Student: How does a small helical protein grip a site that mixes charged groups and histidines with an oily patch? The target is the phosphohistidine phosphatase SixA from Corallincola.

Target sequence: MLTVIYERSACPMYGASLCYSLHKHISQYGCIPMQVFIMRHGQAEELAGRDKDRALTPDGRLESSLMARWLVEQGGHFQYALVSPYLRAQQTFSQVNAVLGIQRSDVEVLEELTPHGTPDAVADYLYALADKGIDSLLIVSHMPLVSFLVEQLDCKHATPMFSPSSVARIDFDIESQYGHLLAVQDAVNMA

Starting minibinder: MSSRERLSPAIRQEIISLLEIIANEPPDSPAAREARARLRRLYREFPGHAEAIEAVFDEFARR

Tutor: It has to suit both kinds of surface. The target presents Arg40, Arg54, Arg88, His41 and His142 alongside nonpolar Pro144, Phe148 and Met161. Every structure and binding outcome here is a prediction from modeled complexes, not a measurement. Each step makes one binder substitution in the incumbent, the best design so far.

Student: Should Ile22Lys bind worse than the incumbent?

Tutor: Yes, it is predicted to bind worse. Ile22, in helix 1, rests against the target's Met161. Lysine yields no reliable pose, so its contacts are unknown, but a charge probably suits that oily neighbor poorly.

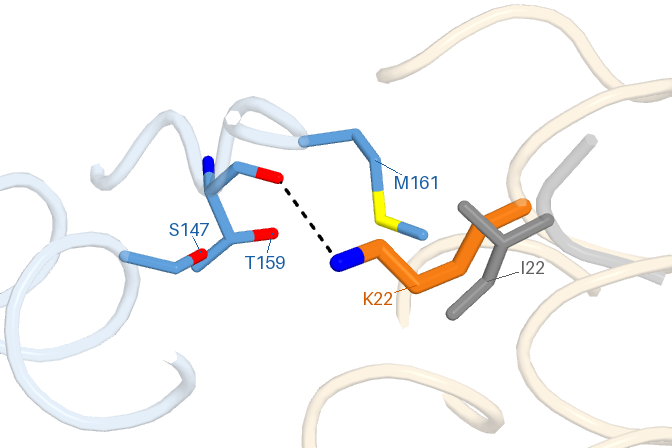
Ile22Lys near the target's Ser147, Thr159 and Met161, with the old side chain gray, the new one orange and target residues blue. Each close-up shows one of several predicted models, with close polar atoms joined by dashes; only those that persist from model to model count as bonds in the text.

Student: Is Ile53Val a neutral change?

Tutor: Yes, it is predicted to be neutral. Ile53, in helix 3, only grazes the target's Pro144, so little seems lost when the shorter valine makes no lasting contact. The incumbent stays.

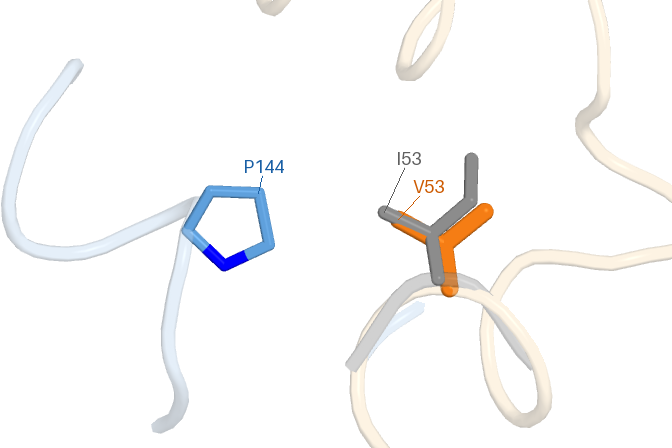
Ile53Val beside the target's Pro144.

Student: What is the expected effect of Glu51Arg?

Tutor: Weaker predicted binding. Glu51, in helix 3, sits near the target's like-charged Asp51, but also packs against its Tyr86 and Pro115 and hydrogen-bonds to Tyr86. Losing that fit may outweigh any relief of repulsion, though arginine has no dependable pose to show it.

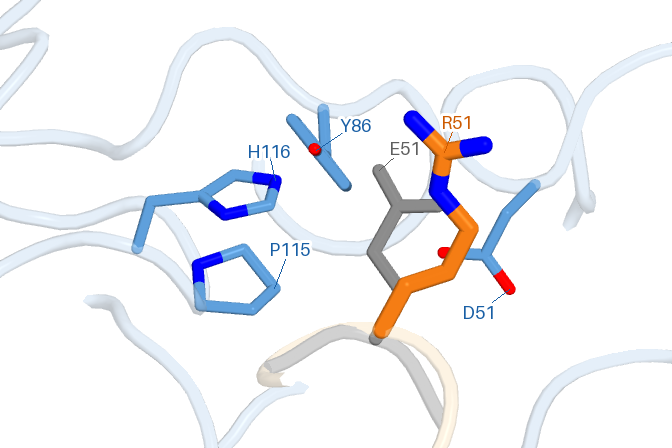
Glu51Arg, laid onto the earlier design's pose, near the target's Asp51, Tyr86, Pro115 and His116.

Student: Would Ala61Asp weaken binding?

Tutor: No, predicted binding is far better, and this becomes the incumbent. Alanine, late in helix 3, lies against the target's Pro164. Aspartate keeps that contact and adds a salt bridge to the target's Arg40. That pairing plausibly drives the gain, even as the binder's Arg4 loses a backbone hydrogen bond to the target's Glu46 and an unfavorable approach to its Arg54.

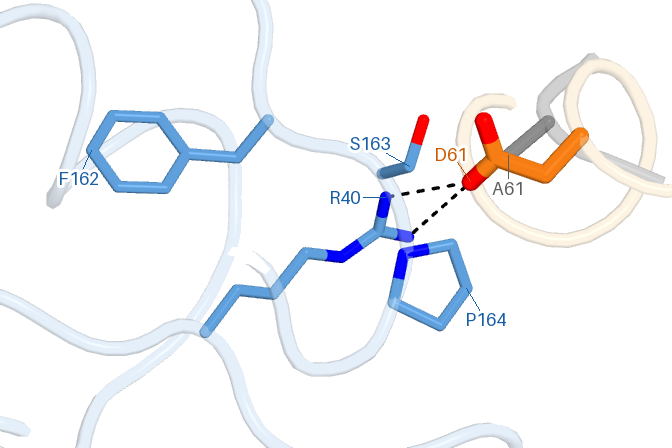
Ala61Asp with the target's Arg40, Phe162, Ser163 and Pro164.

Student: Does Arg36Ile leave binding unchanged?

Tutor: No, it is predicted to help, and we carry it forward. Arginine, in helix 2, both packs against and hydrogen-bonds to the target's Thr159, while isoleucine keeps only the packing. Perhaps this spot prefers a less flexible, nonpolar side chain.

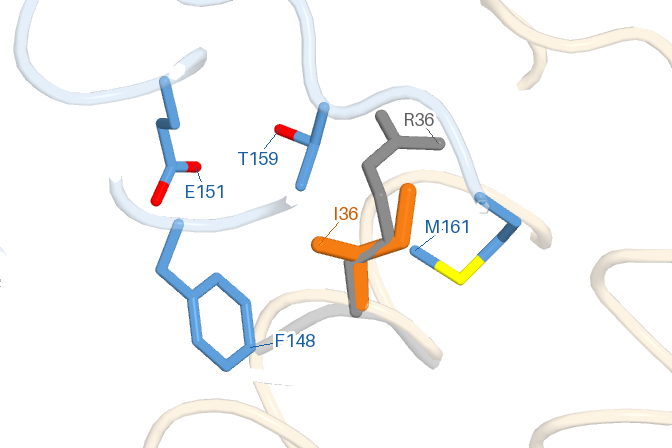
Arg36Ile near the target's Phe148, Glu151, Thr159 and Met161.

Student: What should Glu54Pro do?

Tutor: It is expected to diminish binding greatly. Glu54, in helix 3, hydrogen-bonds to the target's His41 and His142 and forms a salt bridge with its Arg88. Proline merely rests on the target's Pro115, and the binder's Tyr43 loses its hydrogen bond to that residue's backbone. Proline may also distort the helix.

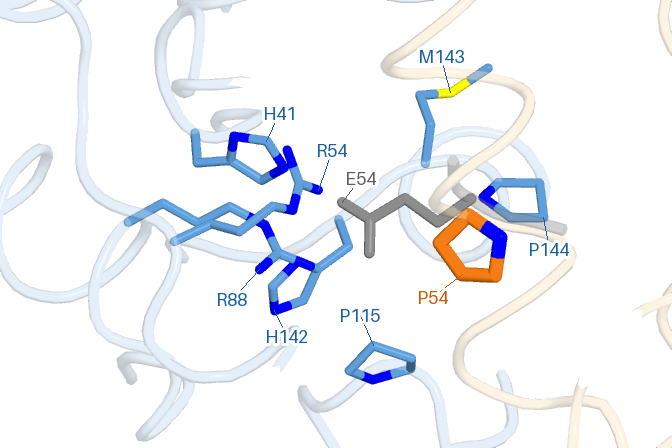
Glu54Pro among the target's His41, Arg88, Pro115 and His142.

Student: Does Asp58Asn fall below the incumbent?

Tutor: Yes, predicted binding is worse. Asp58, in helix 3, forms salt bridges with the target's Arg40 and Arg54. Asparagine has nearly the same shape but manages just a hydrogen bond to that Arg40, which suggests the charge itself matters.

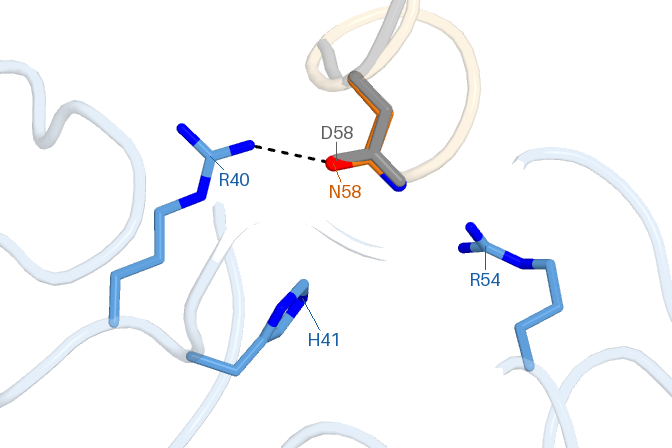
Asp58Asn with the target's Arg40, His41 and Arg54.

Student: Is Glu54Thr neutral?

Tutor: No, it is predicted to be highly detrimental. Threonine packs against the target's Pro115 and His142 and hydrogen-bonds to its Met143 backbone, but gives up glutamate's histidine hydrogen bonds and salt bridge. The binder's Asp58 picks up the target's Arg88, apparently without making up the loss.

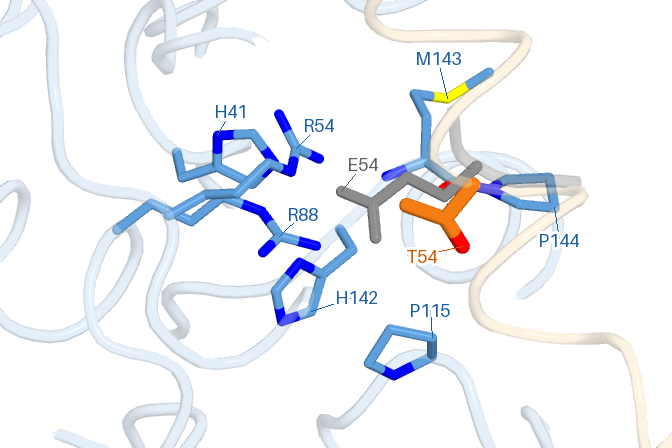
Glu54Thr among the target's His41, Arg88, Pro115, His142 and Met143.

Student: What do you expect from Leu19Ile?

Tutor: Weaker predicted binding. Leu19, in helix 1, just brushes the target's Met161, and isoleucine keeps no stable contact. Farther off, the binder's Glu51 trades packing on the target's Tyr86 for contacts with its His116. Branching near the backbone might shift the helices, but the contacts offer no clear explanation.

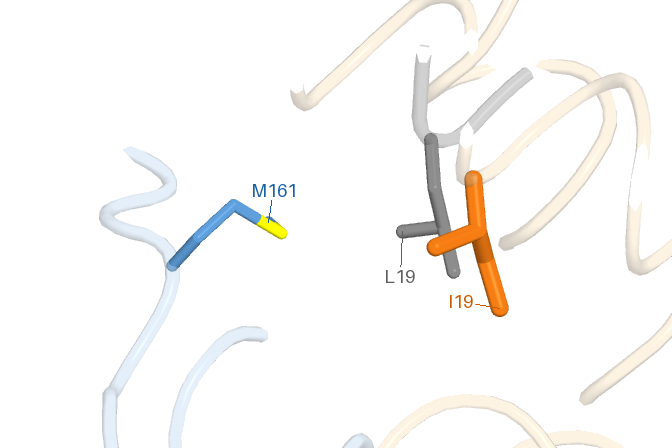
Leu19Ile beside the target's Met161.

Student: Should Glu51Lys bind less well than the incumbent?

Tutor: Yes, that is the prediction. Lysine lies against the target's Asp51, Pro115 and His116, but forms no salt bridge and loses glutamate's hold on the target's Tyr86. The binder's Ala50 and Tyr43 also lose contacts around that Pro115. With both positive replacements faring worse, glutamate's fit seems to matter more than the nearby like charge.

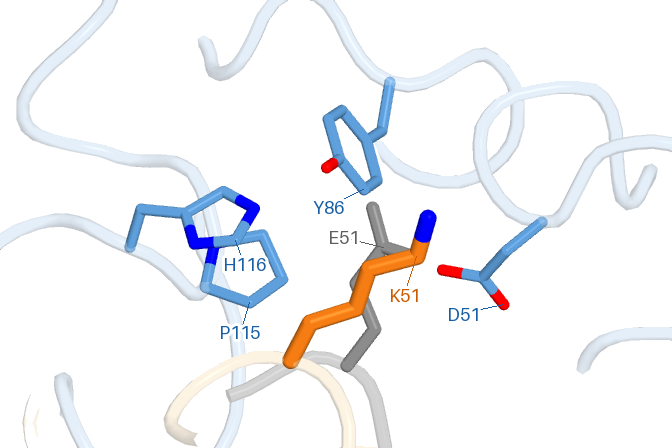
Glu51Lys near the target's Asp51, Tyr86, Pro115 and His116.

Student: Is Glu54Asp a neutral swap?

Tutor: No, predicted binding is far worse. Aspartate retains the salt bridge to the target's Arg88 and the hydrogen bond to its His142, but misses its His41. The binder's Tyr43 again loses its bond to the target's Pro115 backbone. Charge alone appears insufficient without glutamate's extra carbon of reach.

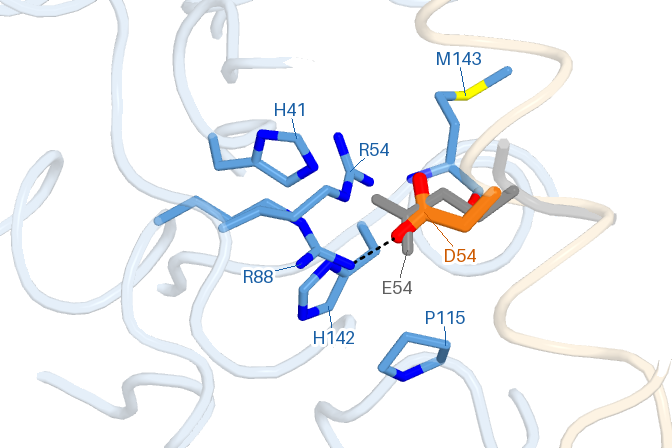
Glu54Asp among the target's His41, Arg88, Pro115 and His142.

Student: What is the expected effect of Glu54Tyr?

Tutor: A large drop in predicted binding. No trustworthy pose emerges, so I can only infer that a bulky, uncharged ring cannot reproduce glutamate's bonds to the target's histidines and Arg88.

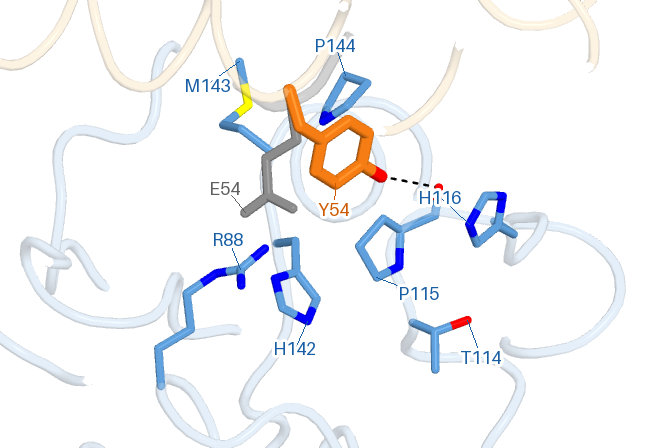
Glu54Tyr near the target's Arg88, Pro115, His116 and His142.

Student: Would Ile36Met do worse than the incumbent?

Tutor: Yes, it is predicted to bind worse. Both side chains pack against the target's Thr159, and the binder's Leu19 and Phe57 even gain packing on the target's Met161. The contacts don't explain the decline, though methionine's flexibility could carry a cost.

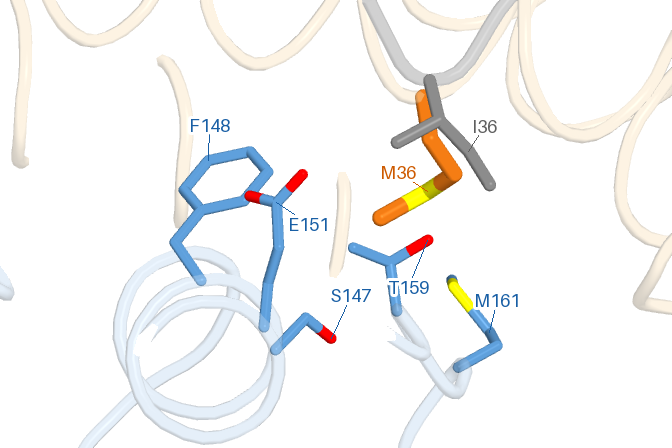
Ile36Met near the target's Phe148, Thr159 and Met161.

Student: Does Ile36Trp leave binding as it is?

Tutor: No, predicted binding improves, making this the incumbent. Where isoleucine packs only on the target's Thr159, tryptophan also covers its Ser147, Phe148 and Met161 and hydrogen-bonds to the Thr159 backbone. The binder's Leu19 settles against that Met161 too. A broad, rigid ring with a hydrogen-bond donor seems well matched to this patch.

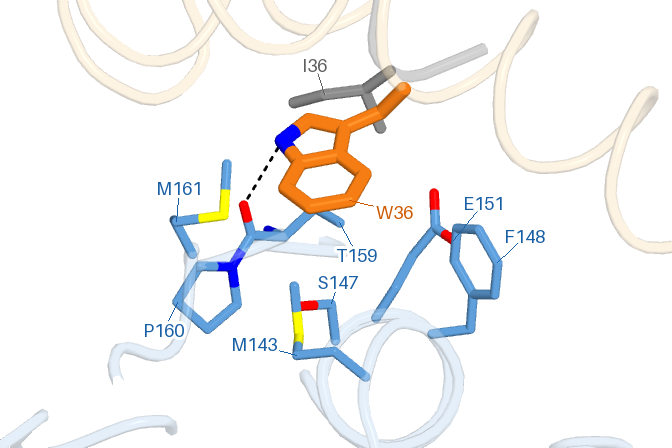
Ile36Trp with the target's Ser147, Phe148, Thr159 and Met161.

Student: What should Ala23Val do?

Tutor: It is expected to have little effect, so alanine stays. Ala23, in helix 1, has no lasting contact with the target, and valine only skims its Met161, presumably too lightly to matter.

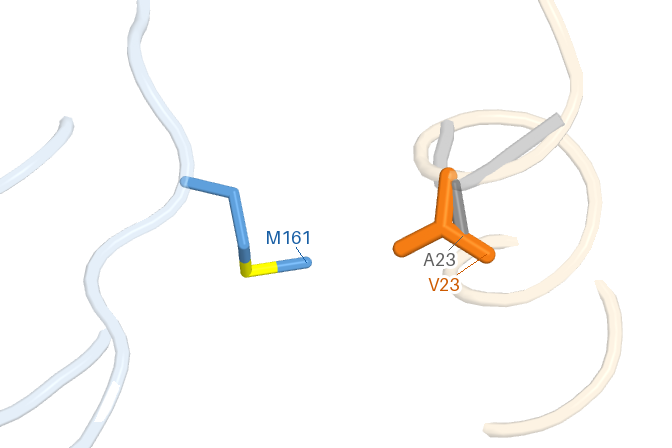
Ala23Val beside the target's Met161.

Student: Should Gly48Pro weaken binding?

Tutor: No, predicted binding is about the same, and the incumbent stands. Neither residue makes steady contact with the target from this binder loop, which seems to tolerate the stiffer proline.

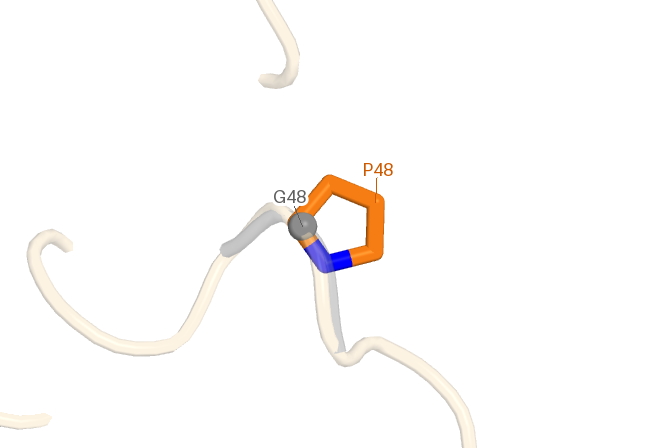
Gly48Pro, with no target residue close enough to be drawn.

Student: Which design comes out best overall?

Tutor: The one carrying Ala61Asp and Trp36, reached through Arg36Ile and then Ile36Trp. It is predicted to bind far better than the start, with a confidently modeled interface.

Final sequence: MSSRERLSPAIRQEIISLLEIIANEPPDSPAAREAWARLRRLYREFPGHAEAIEAVFDEFDRR

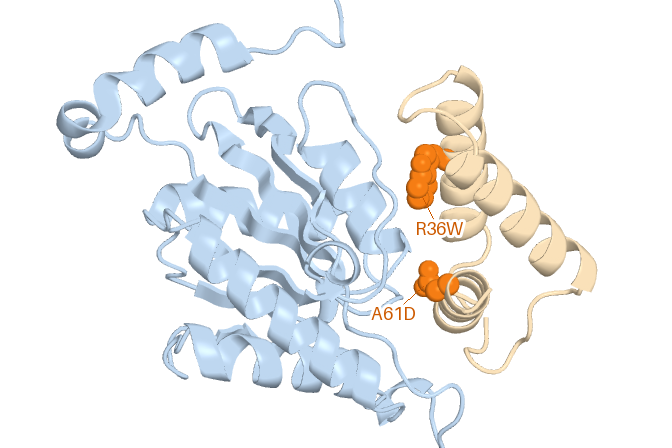
The whole final complex, with the target pale blue, the binder pale orange and side chains that differ from the start as orange spheres.

Student: So what does this target want from a binder?

Tutor: The predictions favor acidic side chains along helix 3: Glu54 reaching the target's His41, His142 and Arg88, Asp58 pairing with its Arg40 and Arg54, Asp61 also engaging that Arg40, and Glu51 bonding to its Tyr86. At the oily patch they favor a large aromatic, Trp36, with nonpolar Leu19 and Ile22 against the target's Met161. The binder's Arg40, Tyr43, Ala50, Phe57 and Arg62 also make contacts, but their preferences are untested.

Binder positions 23, 48 and 53 tolerate the substitutions tried. The predictions argue against lysine at 22, a positive charge at 51, removing the charge at 58, isoleucine at 19 and methionine at 36. Above all, they disfavor replacing Glu54, even with aspartate.